The target, an ArsR family transcriptional regulator from Pleomorphomonas: MTDFATRVREEARLIILRTLAGEASASSNSSLLQSALESWGISKSREWVHAELRQLADVGAVTAEAQGSVLLVTLTQRGLDHVDRKIALDGVKRPSLSIV

The starting binder, a 125-residue nanobody: QVQLVESGGGSVQAGGSLRLSCAASGSILDFSLVGWFRQAPGKEREGVAALIVLFGATYYANSVKGRFTVSLDNAKNTVYLQMNSLKPEDTALYYCAALEDVLPGLKGLALAQYWGQGTQVTVSA

Predicted starting complex, target first:
Amino acid sequence: MTDFATRVREEARLIILRTLAGEASASSNSSLLQSALESWGISKSREWVHAELRQLADVGAVTAEAQGSVLLVTLTQRGLDHVDRKIALDGVKRPSLSIV
Amino acid sequence: QVQLVESGGGSVQAGGSLRLSCAASGSILDFSLVGWFRQAPGKEREGVAALIVLFGATYYANSVKGRFTVSLDNAKNTVYLQMNSLKPEDTALYYCAALEDVLPGLKGLALAQYWGQGTQVTVSA
């Protein structure tokens, strides 16, 4: 059974991937991603955001490299393929079928 | 197979208020984005208000900001639209809409997978 907190994380992960996919460089950092999540109503700590980014890195959806107090994050082809519904990554919300 | 059923429409004089309800046959928590569209005779359907189910963020058309409020009651599986300070130009058929994807705003809601049949709101001068 998917609990509320798990669903929040899965939806936030999709938002992160889509935010990166919308960047010209397909890259961002954890501070900017935290701000992006806040615009969705997801008000979470930097530490929480870092944990989510590491989970996305673990499934191969992003690369995440520490630089000072932030993570530098780049979307991978696998992450983009999830956004485009070509693959399904564990622990990330699946995009709507109407957006294929 | 989720069904959305609107209620609460009716006739009211300008300056009045109405509260629309949209009951879902399944769990409203299965959706990520819910909200309301309206269509006046001879006009294109337009987004009115949207709410992100898990996060509570709301979005409104400029024409209704400050007058309309969208809200959600999880226990009743119901989305509400509180409409205050109604004007004749608010006259329309109001539709409830829902989407299983986390997309932003009224543009995201336009891609809704589920739509109600609508409830008529008529505002007389």

The site combined helical target residues (F4 to R18, and W40) with two loop regions, around G41 and from K93 to I99. In the binder's CDR2, L54 and F55 lay along the target's N-terminal helix and I52 met target W40. CDR3 residues E100 to P104 spanned target R18, W40 and the C-terminal loop, while L29 and S32 in CDR1 added hydrogen bonds. Numbering is sequential along each chain and follows no antibody scheme.

All structures and binding outcomes here were computed, and none was measured. Each variant was made from, and compared with, the best design so far, called the incumbent.

## Variant 1: F55I

For the F55I variant, we'd expect binding to be far weaker than the starting design's. In CDR2, F55 had bridged the target's helical V8 and E11 and its loop residues G41 and I42. With isoleucine, the binder could not be placed reliably. A shorter, branched side chain may have been unable to span that gap as the flat ring did.

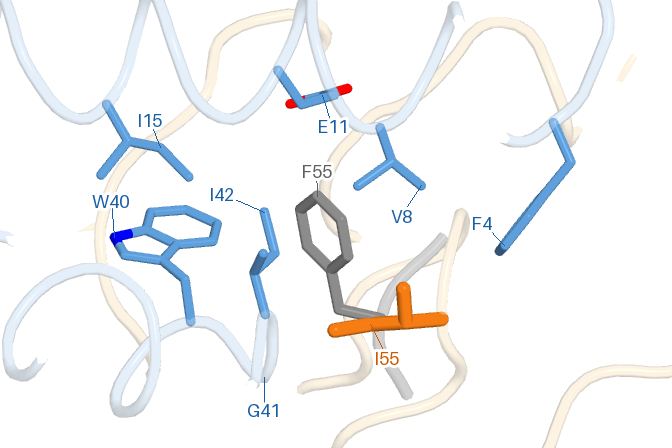
F55I, with the old side chain in gray, the new one in orange, and target residues including V8, E11, G41 and I42 in blue. Dashes in these pictures mark polar contacts in a single prediction; only those that persist from model to model count as bonds in the text.

## Variant 2: P104R

With P104R on the binder, predicted affinity decreased sharply relative to the incumbent. P104 in CDR3 had rested against target W40, and the arginine version gave no trustworthy complex. Proline both stacks well on tryptophan and restricts its own backbone, so a long, flexible, charged residue could have cost packing and loop shape together.

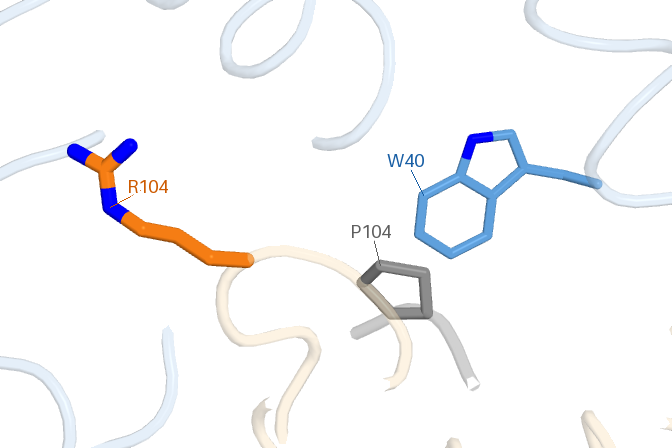
P104R laid onto the earlier design's pose, beside target W40.

## Variant 3: F55L

F55L seemed to diminish modelled affinity severely. The phenylalanine's contacts with target V8, E11, G41 and I42 gave way to an uncertain binding mode. Leucine branches farther from the backbone than isoleucine yet also failed, suggesting that hydrophobicity was insufficient without the ring's size and shape.

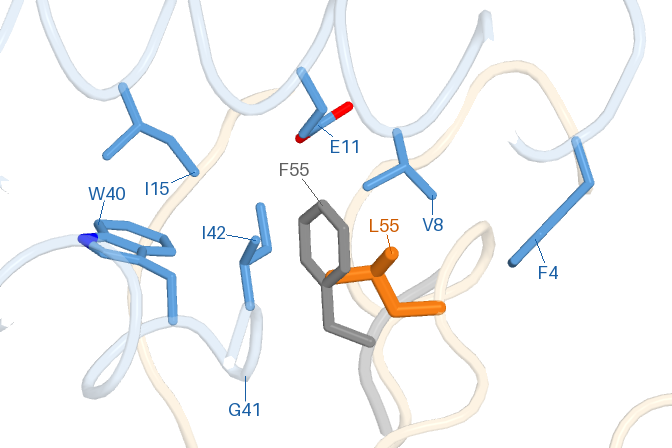
F55L among target V8, E11, G41 and I42.

## Variant 4: P104M

For P104M, predicted binding deteriorated badly relative to the incumbent. No dependable arrangement emerged to show whether methionine could take over the contact with target W40. Since this replacement was neutral, charge alone was unlikely to explain the arginine result, and losing proline was the more plausible common cause.

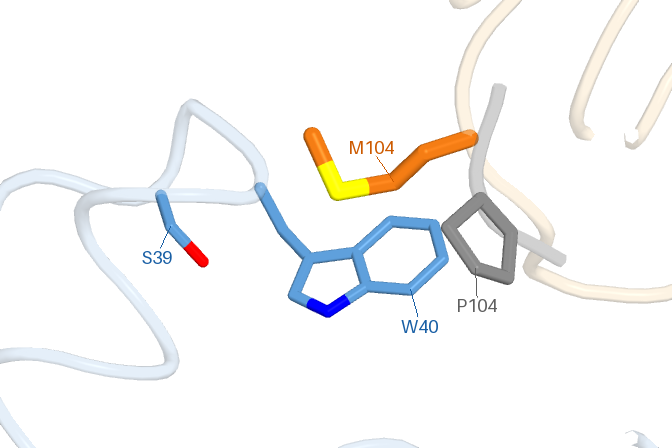
P104M beside target S39 and W40.

## Variant 5: V102I

The V102I replacement spared predicted affinity, leaving it about level with the incumbent's. V102 in CDR3 had touched target L14, I15 and W40. Isoleucine kept the latter two, along with the backbone hydrogen bond to target R18. The extra carbon was apparently tolerated without adding anything, and valine stayed.

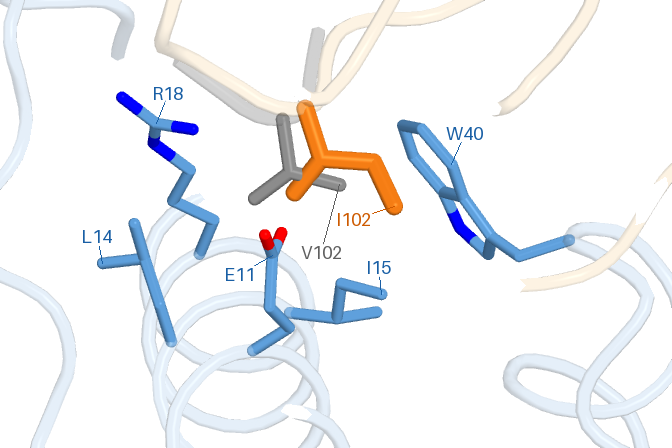
V102I with target L14, I15, R18 and W40.

## Variant 6: D101E

Against the target, the D101E form performed worse than the incumbent in the prediction. D101 in CDR3 had formed a salt bridge with target R18, nestled against P95 and S96, and hydrogen-bonded to the S96 backbone. Glutamate preserved the charge, but its complex was uncertain. Its extra methylene probably made it harder to satisfy the arginine and the backbone at once.

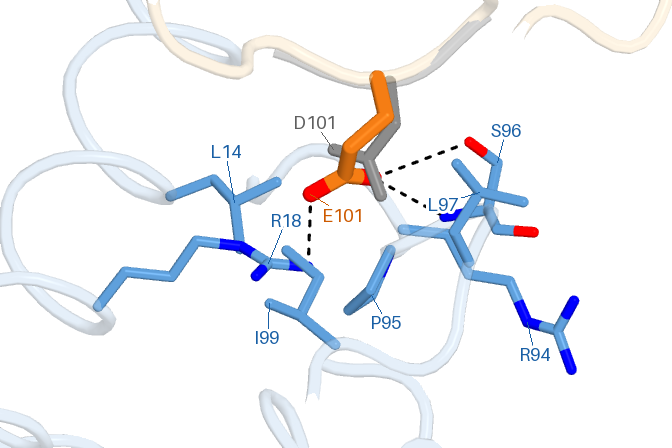
D101E with target R18, P95 and S96.

## Variant 7: L54Y

For the L54Y variant, we'd expect binding to be far stronger than the incumbent's. L54 in CDR2 had contacted target F4, R7 and E11. Tyrosine kept these, reached V8 and formed a hydrogen bond to R7, although binder F55 lost its contact with target G41. A broad ring with a polar tip seemed well matched to a helix face mixing hydrophobic and charged residues. L54Y was carried forward as the new incumbent.

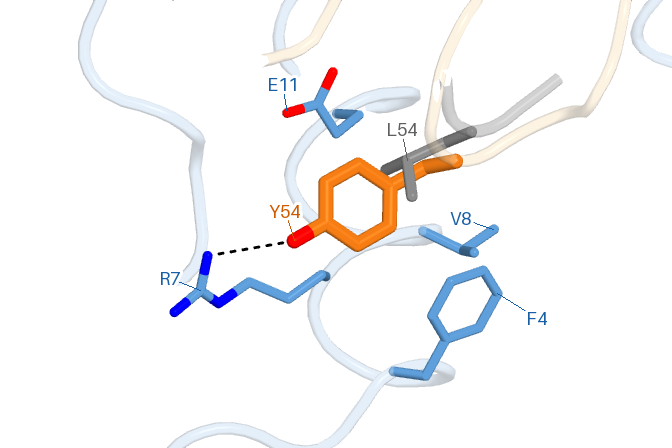
L54Y against target F4, R7, V8 and E11.

## Variant 8: L103E

With L103E on the binder, computed affinity fell far below the incumbent's. L103 in CDR3 had made a hydrophobic contact with target I99, and the glutamate variant found no convincing placement. A carboxylate is costly to strip of water, and an isoleucine partner would offer little in return.

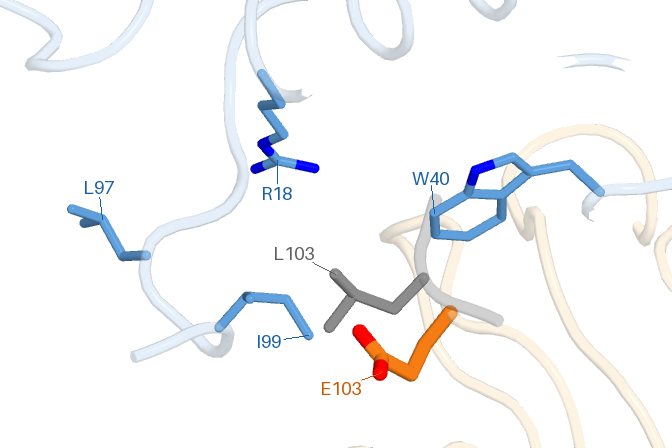
L103E near target R18, W40, L97 and I99.

## Variant 9: L111G

L111G appeared to diminish predicted affinity greatly. L111 in CDR3 had leaned on target L97, whereas glycine only grazed target S98. Removing the side chain gave up a hydrophobic contact with the C-terminal loop and may also have made CDR3 more flexible.

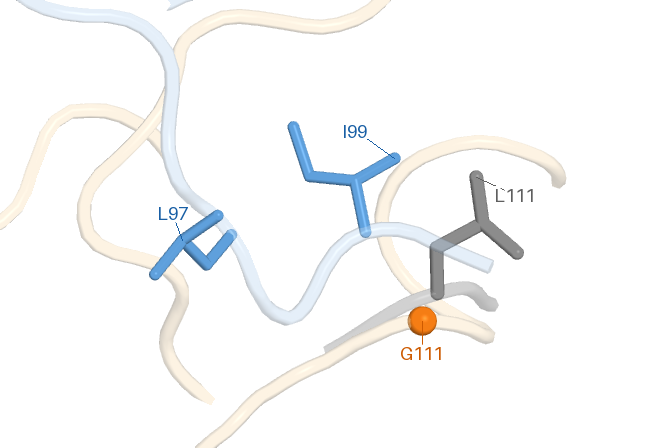
L111G beside target L97 and I99.

## Variant 10: L99M

For L99M, modelled binding deteriorated steeply relative to the incumbent. Binder L99 in CDR3 had only brushed target L97, and methionine made similarly faint contact with target I99, while binder Q113 gained a contact with target S98. These shifts did not explain so large a loss, though the leucine may have supported its own loop.

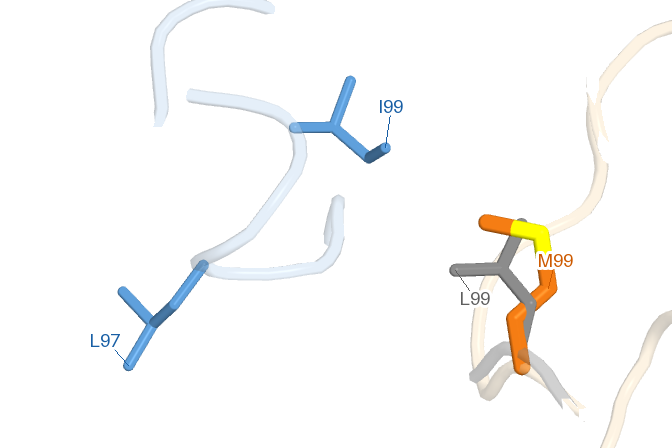
Binder replacement L99M near target L97 and I99.

## Variant 11: L29G

The L29G replacement heavily compromised predicted affinity. In the incumbent, L29 in CDR1 lay just within reach of target F4 and R7, and glycine retained only a marginal touch on R7. So little lost contact hardly accounted for the result. One possibility is that leucine helped hold CDR1 in shape.

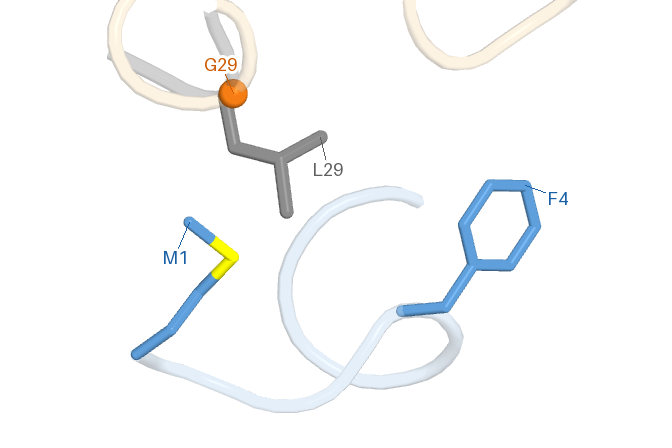
L29G near target M1 and F4.

## Variant 12: A57F

The A57F form was predicted to perform worse against the target than the incumbent. A57 in CDR2 had sat against target G41. Phenylalanine kept that contact and added target W40, but binder Q113 lost a hydrogen bond to target S96. The bulky ring may have shifted the binder enough to cost more elsewhere than it gained locally.

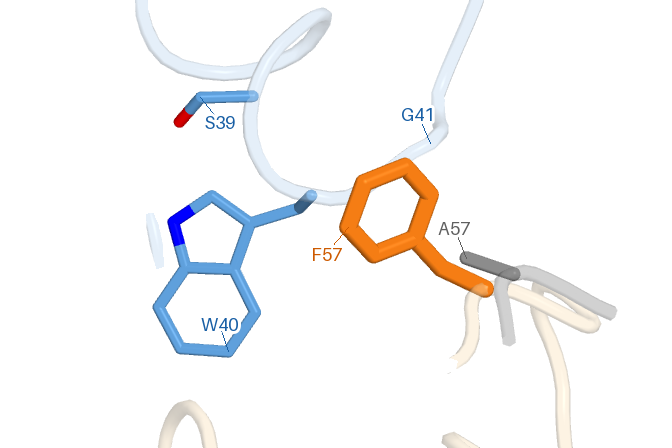
A57F beside target S39, W40 and G41.

## Variant 13: Y59Q

For the Y59Q variant, we'd expect stronger binding than the incumbent's. Y59 in CDR2 had hydrogen-bonded to the backbone of target W40, while glutamine made no consistent target contact. Elsewhere, binder V102 gained a contact with target E11. The benefit was presumably indirect, perhaps because removing the ring let the binder settle differently against the helix. Y59Q joined L54Y in the incumbent.

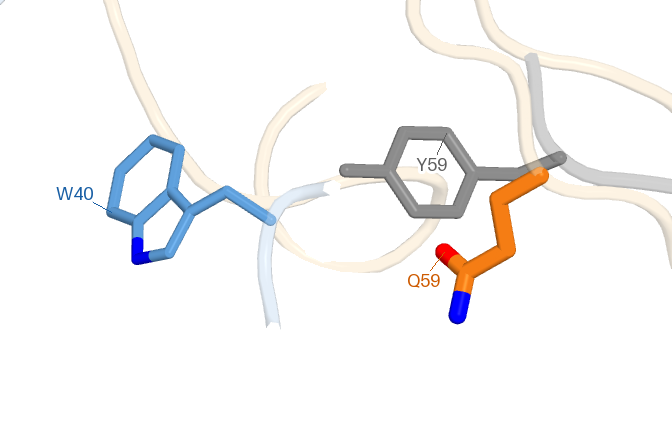
Y59Q near target W40.

## Variant 14: S27W

With S27W on the binder, expected affinity decreased relative to the incumbent. Neither serine nor tryptophan at this CDR1 position engaged the target consistently, although binder L99 picked up a contact with target L97. The contacts left the decline unexplained.

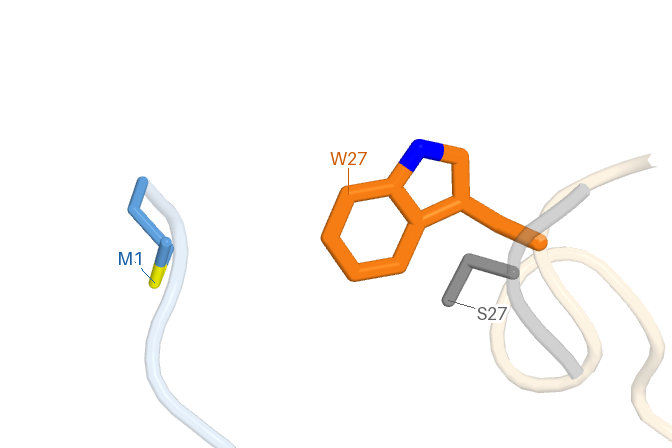
S27W near target M1.

## Variant 15: F55K

F55K seemed to diminish computed affinity drastically. By now F55 was surrounded by target V8, E11, A12, I42 and K44, and with lysine the complex could not be modelled with confidence. Pairing with E11 might look attractive on paper, but lysine lacks the ring's broad surface and could also have been repelled by K44.

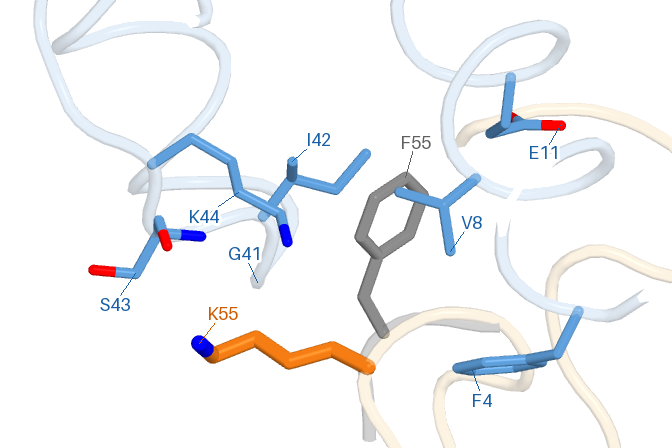
F55K among target V8, E11, I42 and K44.

## Variant 16: Y54W

For Y54W, predicted binding deteriorated relative to the incumbent. Tryptophan still met target F4, R7 and E11, but lost tyrosine's contact with V8 and its hydrogen bond to R7. Binder V102 also parted from target E11. Aromatic character alone was apparently insufficient, with tyrosine's shape and hydroxyl suiting this spot better.

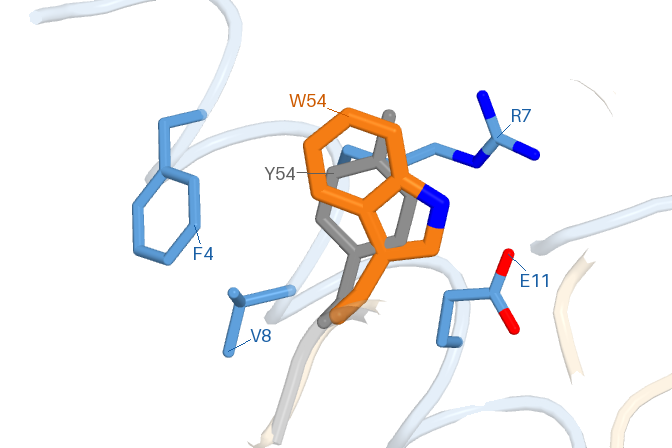
Y54W against target F4, R7, V8 and E11.

## Variant 17: F55T

The F55T replacement severely compromised modelled affinity. No reliable binding geometry replaced the ring's fit among target V8, E11, A12, I42 and K44. Small, polar threonine would probably leave much of that space empty, in keeping with the need for a broad ring suggested by isoleucine, leucine and lysine.

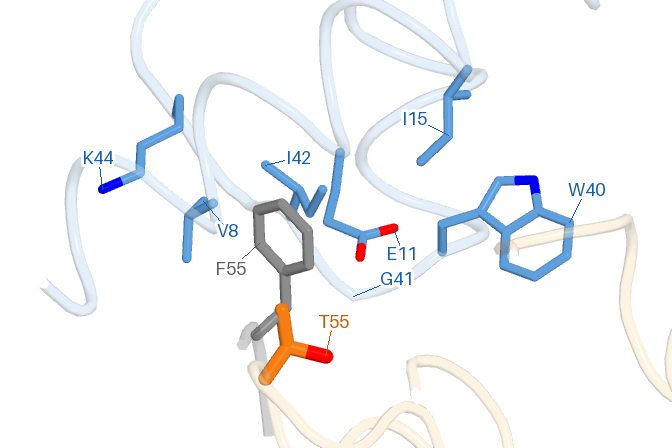
F55T among target V8, E11, I42 and K44.

## Variant 18: L103Y

Against the target, the L103Y form performed far worse than the incumbent in the prediction. Tyrosine contacted target I99 just as leucine had, so the contacts gave no clear reason. Together with L103E, the result hinted that this position preferred a moderately sized, wholly nonpolar side chain.

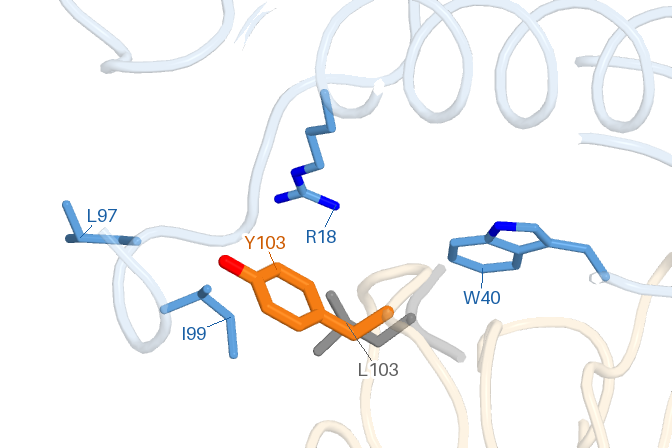
L103Y near target R18, W40, L97 and I99.

## Variant 19: Y54L

For the Y54L variant, we'd expect binding to be far weaker than the incumbent's. Restoring the original leucine kept contact with target F4, R7 and E11 but gave up V8 and the hydrogen bond to R7. Binder F55 also lost target A12, and binder A57 lost target G41. Tyrosine thus still mattered with Q59 present, possibly in part by positioning its CDR2 neighbours.

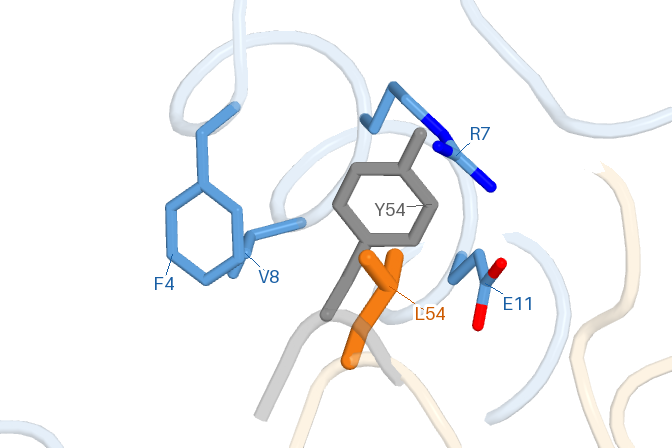
Y54L against target F4, R7, V8 and E11.

## The resulting design

The best design was L54Y/Y59Q, predicted to bind far better than the start, with moderate confidence in its modelled interface.

Its sequence: QVQLVESGGGSVQAGGSLRLSCAASGSILDFSLVGWFRQAPGKEREGVAALIVYFGATQYANSVKGRFTVSLDNAKNTVYLQMNSLKPEDTALYYCAALEDVLPGLKGLALAQYWGQGTQVTVSA

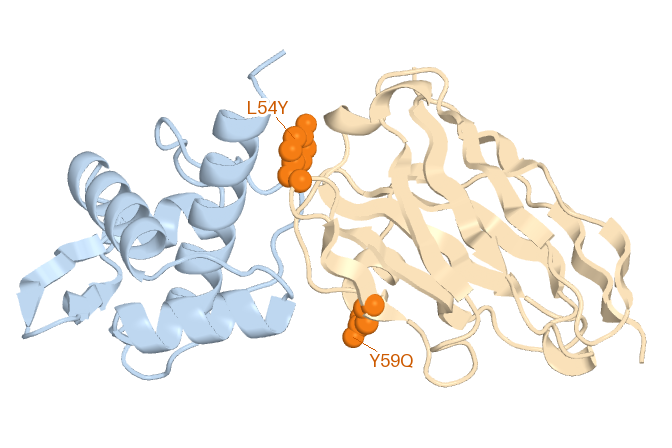
The whole final complex, with the target in pale blue, the binder in pale orange and the L54Y/Y59Q side chains as orange spheres.

## What this target wants

The predictions favored two adjacent CDR2 rings against the target's N-terminal helix: tyrosine at 54, covering F4 and V8 while hydrogen-bonding to R7, and phenylalanine at 55, bridging to the loop at I42. Nearby, they preferred alanine to phenylalanine at binder position 57 and glutamine to tyrosine at 59, even though the larger residues touched more of the target.

In CDR3, they favored a short acid at 101 for target R18 and the S96 backbone, valine or isoleucine at 102 against target I15, and proline at 104 on target W40. Leucines at 103 and 111 suited the hydrophobic part of the target's C-terminal loop.

The predictions argued against trading binder F55 for a nonaromatic residue, lengthening D101, replacing P104, putting charge or a polar ring at 103, or cutting L111 back to glycine. They also favored keeping binder L29 and L99, whose replacements were costly despite how little either touched the target.